The target is a 4-oxalocrotonate tautomerase family enzyme.

Target sequence: MKKNKEGIKHHFKSYINCYNLWSKLLMSQIKIYALNQTISQFRPRLSEAIHQALVTSLAYPIEKKFQRFIPMEPENFVYPDDRSDHYVIIEISMFEGRSIEAKQKLIQTIFSNIQNLCDISPQDIEITIFETPKNHWGIRGKNADELELNYHVNV

Starting binder sequence: SINLTPEEAEKLGQEIARNFLATGDDRNVIKALEKAAEAKEDEAPAYLGLAQGLLSTLQAAGAPDDQQVRMMIIGAQLVIEILKAN

Predicted starting complex, target first:
């Protein structure tokens, strides 16, 4: 209960500690599927385009790049004729909690960045976001929901 | 230290919040909240203006599902309580 300035200052210190822990537990794990030749040609630029979109759209920590490029043989990669040999599937697993607007911005920024850096048309890009609660993630030997919030916040 | 009128500080708080909302970069918001929480008595009116400008802009953004925005709103509310606690 906050009747005086010093008591409220202690609450603010707890808030800052909680925020810092929460912000450090941001996580995204990304899979990128494309033909072997597309990955060989574009991987560094695809990697940068996708990561920068996370950074700019979600305030994602620039150092936390977790990406897996999965090269596909043509017989194992089936898609409609209105896509080119540059067809790319992007699957993003992330913590639950971002707004619909932030996720829509992420998707559009990925389209734009890949077109700008790779000259790959948005017609050739499909993106899915999979959100899960932090308590469904294990990270470096810890359950990700070990972050405590001290203020009854339903964030 | 802050050398602004409360009205000027409110405009600064609005701009800091708009930049955060546009870029996702939380550094200026967090720095402003930390400084406001430690404000001296003679700085309190300006920092109150700044925190109120931050809060009003974050609330107007209409992003109820964004946990980061909600955390920033809570931080601004706590700082306002600190600054009004006399």
């Amino acid at each position: 209960m906050k009747k005086n300035k010093e008591g409220i200052k202690h609450h603010f210190k707890s808030y800052i500690n909680c925020y810092n822990l929460w912000s450090k537990l941001l996580m995204s794990q990304i899979k990128i599927y494309a033909l072997n030749q597309t990955i060989s040609q574009f991987r560094p630029r695809l990697s940068e385009a996708i990561h920068q979109a996370l950074v700019t759209s979600l305030a994602y920590p620039i150092e936390k790049k977790f990406q897996r490029f999965i090269p596909m043989e043509p017989e194992n990669f089936v898609y409609p004729d209105d896509r080119s040999d540059h067809y790319v599937i992007i699957e993003i697993s992330m913590f639950e909690g971002r707004s619909i607007e932030a996720k829509q911005k992420l998707i559009q920024t990925i389209f734009s960045n890949i077109q700008n850096l790779c000259d790959i048309s948005p017609q050739d890009i499909e993106i899915t976001i999979f959100e899960t609660p932090k308590n469904h993630w294990g990270i470096r030997g810890k359950n990700a929901d070990e972050l405590e919030l001290n203020y009854h916040v339903n964030v | 230290s802050i050398n602004l009128t409360p009205e000027e500080a409110e405009k600064l708080g609005q701009e800091i919040a708009r930049n955060f909302l546009a870029t996702g970069d939380d550094r200026n918001v967090i720095k402003a909240l930390e400084k406001a929480a430690e404000a001296k008595e003679d700085e309190a009116p300006a920092y109150l203006g700044l925190a109120q400008g931050l809060l009003s802009t974050l609330q107007a953004a209409g992003a109820p599902d964004d946990q980061q925005v909600r955390m920033m709103i809570i931080g601004a509310q706590l700082v306002i309580e600190i600054l009004k606690a006399n």

Nothing here comes from experiment: the structures and the effects on binding are all computed predictions.

The first step is G75→L, in the binder's fourth helix, and it is computed to be favorable. Glycine only grazes the target's F12 and Y15, whereas leucine rests against both and reaches I16 and Y19 too. It probably fills a hollow over this hydrophobic helical face, and it also suits a helix better than glycine does. The pose shifts: binder E34 meets target I16, and binder M71 gains target C18 while losing a backbone hydrogen bond to Y15. This design becomes the parent sequence.

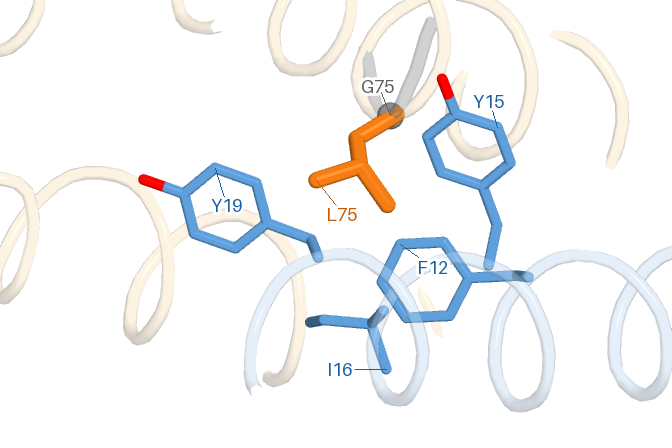
G75→L beside target F12, Y15, I16 and Y19, with the old side chain gray, the new one orange and the target's residues blue. Here and below, any dashes link polar atoms that lie close in one sampled model; the text goes by what most predictions agree on, which may be fewer bonds.

Next comes G24→V, with essentially no change in predicted affinity. This binder loop position is only marginally in touch with the target, near G97 and R98 as glycine and near S57, R98 and A102 as valine. Binder Q67 picks up a hydrogen bond to target W22, but the valine itself finds no firm seat. The parent sequence keeps its glycine.

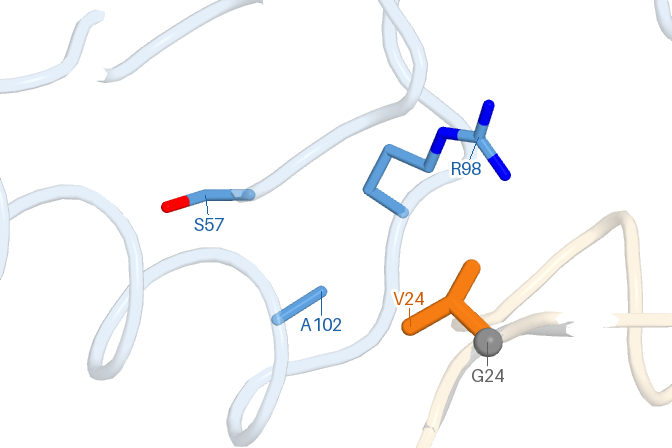
G24→V with target S57, R98 and A102.

I74→T is expected neither to help nor to hurt. Both side chains lie against the target's Y15 from the fourth helix. Threonine is smaller and more polar but keeps isoleucine's branched shape, which seems sufficient for this contact. I74 stays.

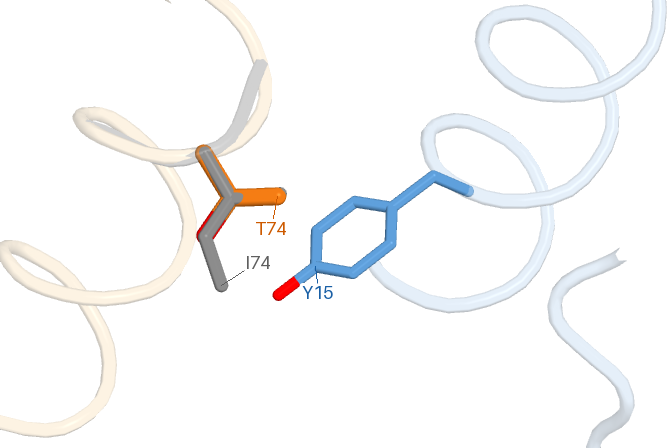
I74→T next to target Y15.

With E34→K, in the second helix, the predicted effect is neutral. Lysine leans on the target's I16 just as glutamate does. Since reversing the charge makes so little difference, the contact probably uses the aliphatic stem the two share. The substitution is not kept.

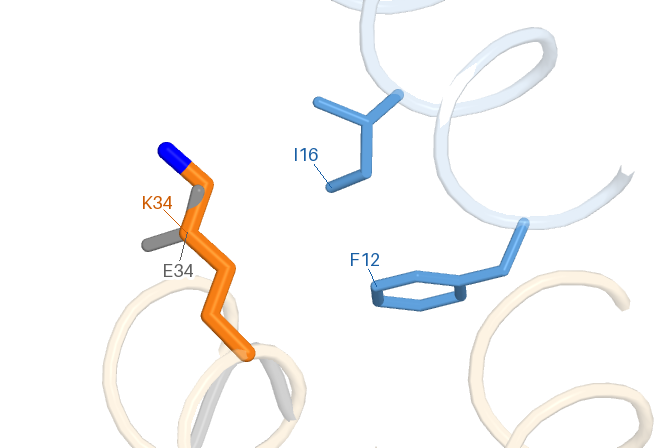
E34→K with target F12 and I16.

E81→L leaves the modelled interaction about as strong as before. Glutamate, late in the fourth helix, touches the target's I8 and forms a salt bridge with its K3; leucine keeps only the I8 contact. A better hydrophobic match may offset the lost ion pair, or neither may count for much. The parent sequence is unchanged.

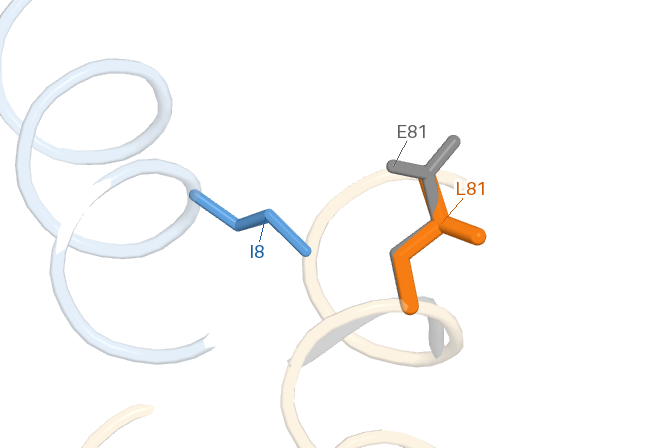
E81→L beside target I8.

For R70→Y, predicted affinity holds level. The arginine, also in the fourth helix, has no consistent partner on the target, and tyrosine merely brushes the target's Y15. An aromatic ring presumably buries too little from this position to be useful, and it is not carried forward.

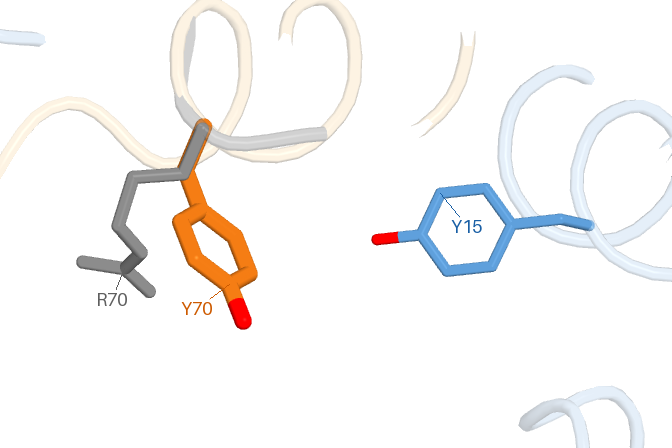
R70→Y near target Y15.

The step D26→S is computed to make no real difference. Serine in the second helix reproduces both aspartate's hydrogen bond to the target's Y19 and its close contact with that residue, so a negative charge appears unnecessary for this pairing. Nearby, binder E34 moves from target I16 to F12, and binder L75 loses touch with target Y19. D26 is retained.

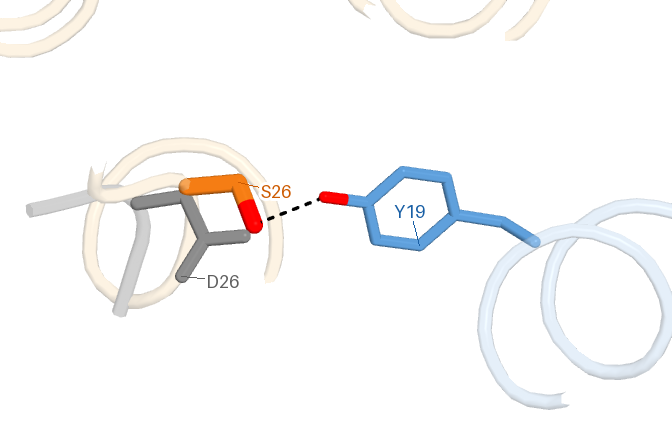
D26→S with target Y19.

E34→M also has a neutral predicted effect. Methionine keeps glutamate's contact with the target's I16 and extends to F12. That looks like suitable chemistry for two hydrophobic partners, and the contacts do not explain why it earns nothing. Acidic, basic and nonpolar side chains have now fared alike here, and glutamate remains.

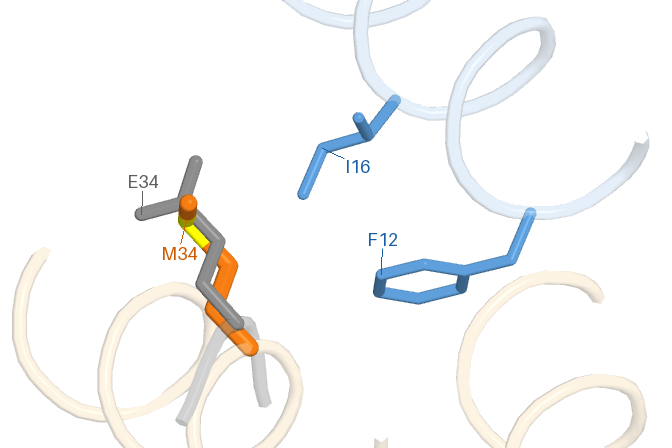
E34→M against target F12 and I16.

After I74→Y, the modelled interaction is neither stronger nor weaker. Tyrosine preserves isoleucine's contact with the target's Y15 and also reaches its H11, which it touches and hydrogen bonds to. Meanwhile binder M71 loses target C18 and binder L78 loses target Y15, so the gains and losses may cancel. The parent sequence keeps isoleucine.

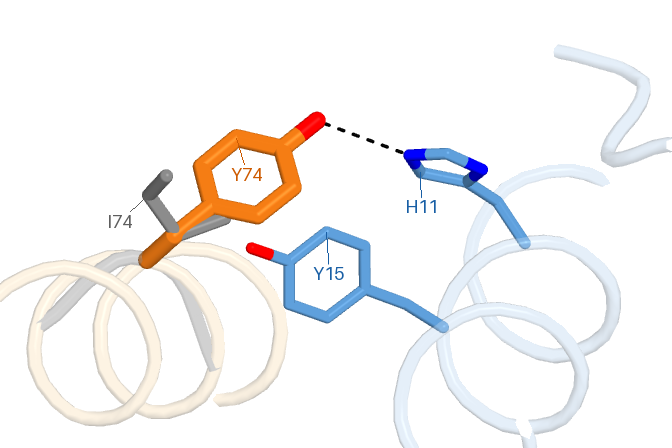
I74→Y with target H11 and Y15.

E38→S is expected to leave binding much as it is. Glutamate in the second helix forms a salt bridge with the target's K9, while the short serine makes no lasting contact, and binder M71 again slips off target C18. The ion pair seems dispensable, as those exposed to water often are. The substitution is set aside.

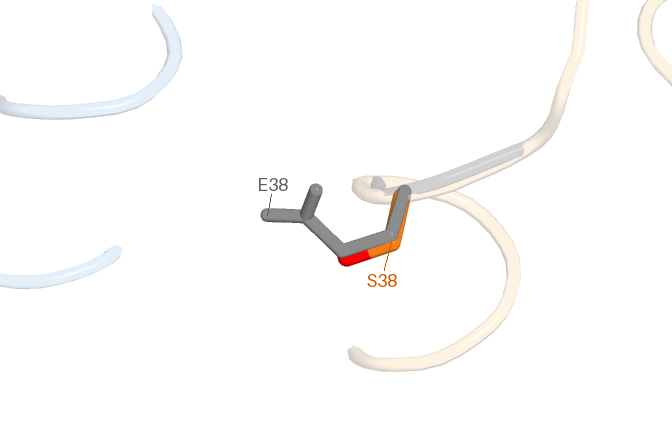
E38→S, with no target residue close enough to be drawn.

The next step combines Q67→E + M71→F in the fourth helix, and predicted affinity is higher. Glutamine at 67 lies against the target's W22 and D145. Glutamate instead touches and hydrogen bonds to W22, settles against G97 with a hydrogen bond between the backbones, and forms a salt bridge with K134. At 71, phenylalanine has the same target partners as methionine (Y15, C18, Y19 and W22), but offers this aromatic cluster a flat, rigid ring.

The pose shifts as well. Binder D66 gains a salt bridge to target R98 and a hydrogen bond to S99, binder E34 trades target I16 for F12, and binder L75 leaves target Y19. Either substitution could be responsible for the gain, and both enter the parent sequence.

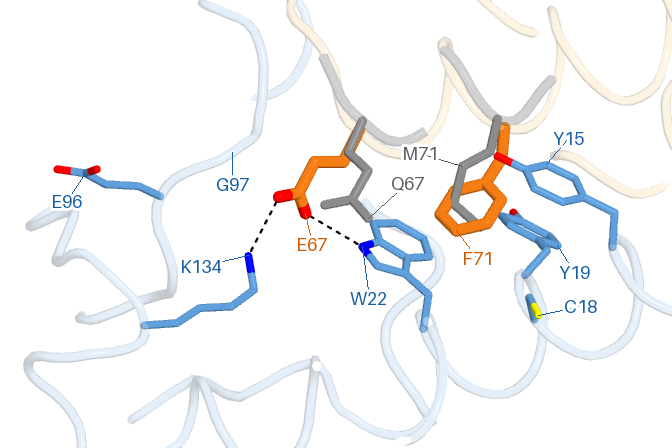
Q67→E + M71→F among target Y15, C18, Y19, W22, E96, G97 and K134.

A37→E produces no appreciable change in predicted affinity. Alanine in the second helix touches the target's F12, and glutamate adds contact with K9. However, binder E38 loses its salt bridge to that same lysine and binder I82 comes away from target F12, so contacts seem merely to be redistributed. Alanine stays.

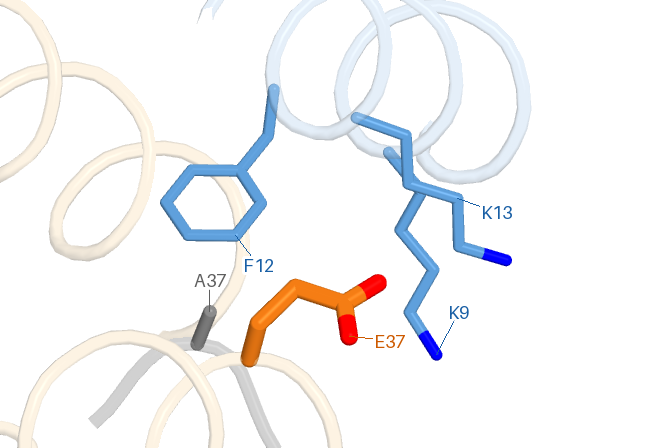
A37→E with target K9, F12 and K13.

F71→I is computed to be strongly unfavorable. Isoleucine still touches the target's Y19 and W22, but gives up Y15 and C18 and meets L149 and Y151 instead. Hydrophobicity alone is evidently not enough: a short side chain branched near the backbone probably cannot span the cluster as phenylalanine and methionine both do. This shows that position 71 matters, though not how much of the earlier gain came from replacing methionine. F71 is kept.

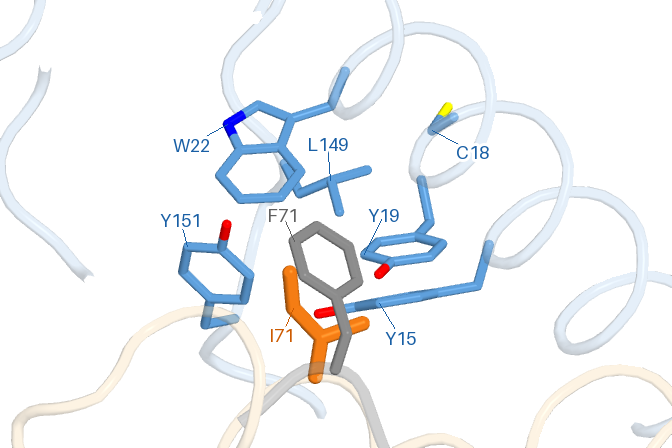
F71→I with target Y15, C18, Y19, W22, L149 and Y151.

The pair T23→D + D65→F is expected to hurt a great deal. Position 23, in the first helix, only skims the target's T56, S57 and K105 with either side chain. In the binder loop, D65 sits against target S99, whereas phenylalanine loses that contact and hardly reaches G97; binder E67 also loses its close fit against target G97. A bulky ring may unsettle the meeting of these polar loops, but the new charge at 23 cannot be excluded as a cause. Neither substitution is kept.

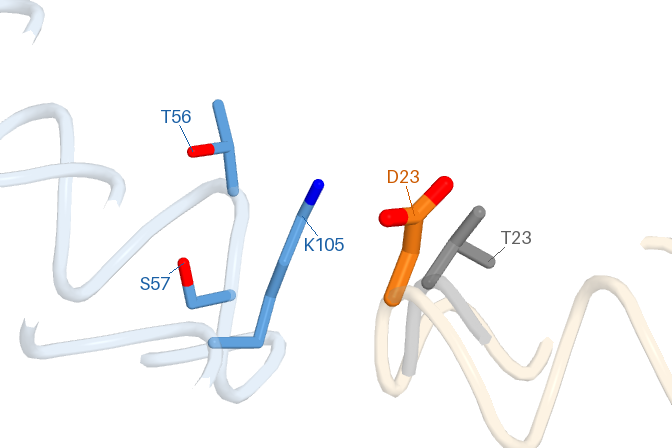
T23→D near target T56, S57 and K105.

G24→V is now tried on the current parent sequence, and the modelled interaction gets much stronger. Glycine makes only glancing contact with the target's T56, S57 and K105, while valine nestles against T56, S57 and A59. Binder D66 loses a hydrogen bond to target S99, apparently at little cost. The same substitution was neutral before Q67→E + M71→F, so the pose shift that came with that pair has probably brought this loop within reach of a surface valine can cover. V24 joins the parent sequence.

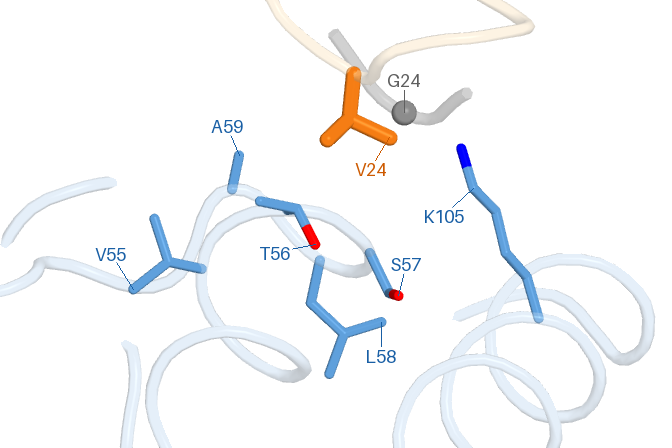
G24→V with target V55, T56, S57, L58, A59 and K105.

With L75→S, predicted affinity is far lower. Leucine presses against the target's F12, Y15 and I16, all of which serine scarcely reaches, and binder F71 loses target C18 as well. Serine likely reopens the hollow that glycine left and puts a hydroxyl in nonpolar surroundings. Both comparisons at this position point to a need for hydrophobic bulk, and leucine stays.

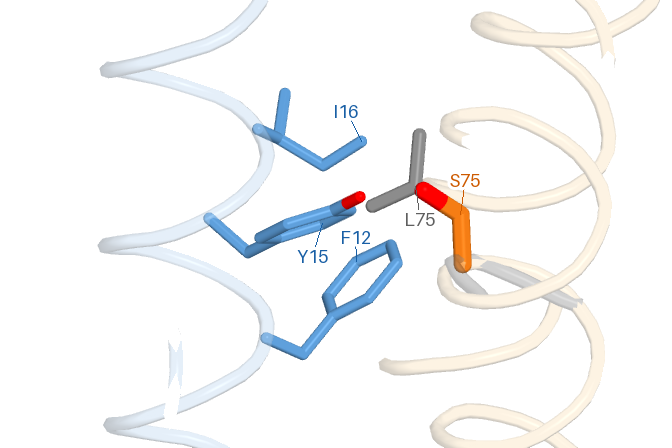
L75→S facing target F12, Y15 and I16.

For M72→I + I74→M, the predicted effect is strongly negative. In the parent sequence, M72 rests on the target's Y19 and I74 on its Y15. The variant cannot be placed reliably on the target, so there are no new contacts to interpret. Position 74 tolerated threonine and tyrosine in an earlier parent, which casts suspicion on the stiff, branched isoleucine at 72, but neither substitution is tested alone. Both are dropped.

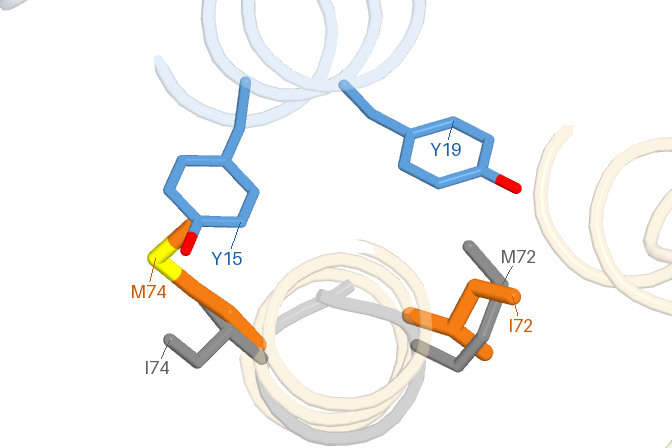
M72→I + I74→M laid onto the earlier design's pose, with target Y15 and Y19.

E67→K + L78→K is computed to be highly unfavorable. Lysine at 67 still lies against the target's W22 and G97 and keeps the backbone hydrogen bond, but it loses glutamate's hydrogen bond to W22 and salt bridge to K134. Lysine at 78 keeps leucine's contacts with target F12 and Y15 but not H11. Elsewhere, binder V24 swaps target A59 for L58, and binder D66 regains its hydrogen bond to target S99. A positive charge near the target's K134 and a charge against its aromatic rings are both plausible costs, and this step cannot separate them. The parent sequence stands.

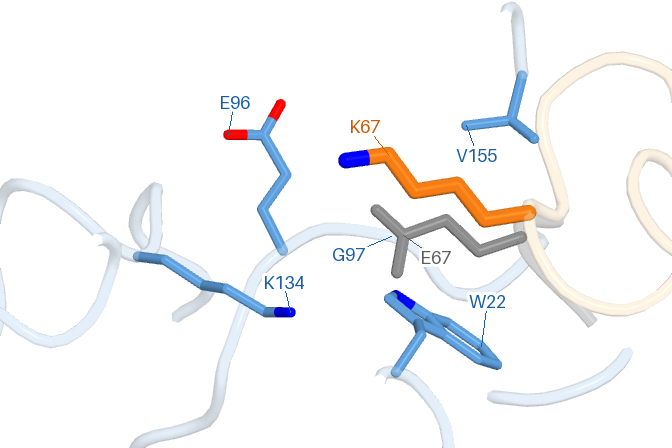
E67→K with target W22, E96, G97, K134 and V155.

The best design overall carries G24→V + Q67→E + M71→F + G75→L. Its predicted affinity is much higher than that of the starting binder, and its interface is modelled with confidence.

Final binder sequence: SINLTPEEAEKLGQEIARNFLATVDDRNVIKALEKAAEAKEDEAPAYLGLAQGLLSTLQAAGAPDDEQVRFMIILAQLVIEILKAN

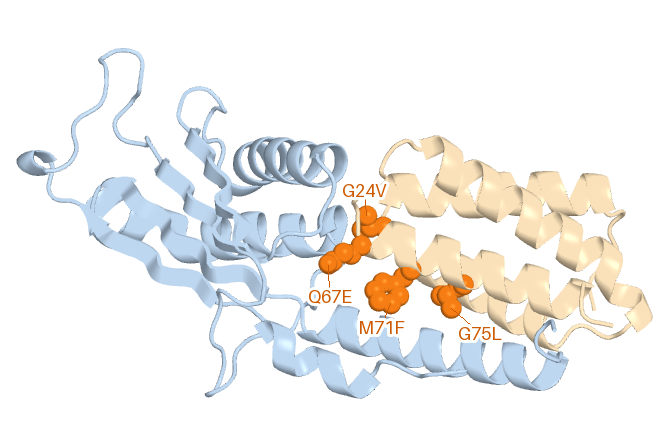
The whole final complex, with the target pale blue, the binder pale orange and the side chains that differ from the start as orange spheres.

Against this target, the predictions favor close hydrophobic cover of the helical face formed by F12, Y15, I16, C18, Y19 and W22. Binder position 75 needs a substantial nonpolar side chain such as leucine, and position 71 one with reach, such as phenylalanine. Binder L33, M72, L78, V79 and I82 surround them in the model, though their individual contributions are untested. At binder position 24, valine is favored once the pose lets it settle on the target's T56, S57 and A59.

Beside the hydrophobic face, the favored design is polar and acidic: binder E67 pairs with target W22 and K134, binder D66 with target R98, and binder D26 hydrogen bonds to target Y19, a job serine can also do. Binder positions 34, 37, 38, 70, 74 and 81 accept the single substitutions tried, with no predicted gain from extra contacts there.

The predictions argue most directly against a small side chain at binder position 75 and isoleucine at 71. They also disfavor, as pairs, aspartate at 23 with phenylalanine at 65, isoleucine at 72 with methionine at 74, and lysines at 67 and 78.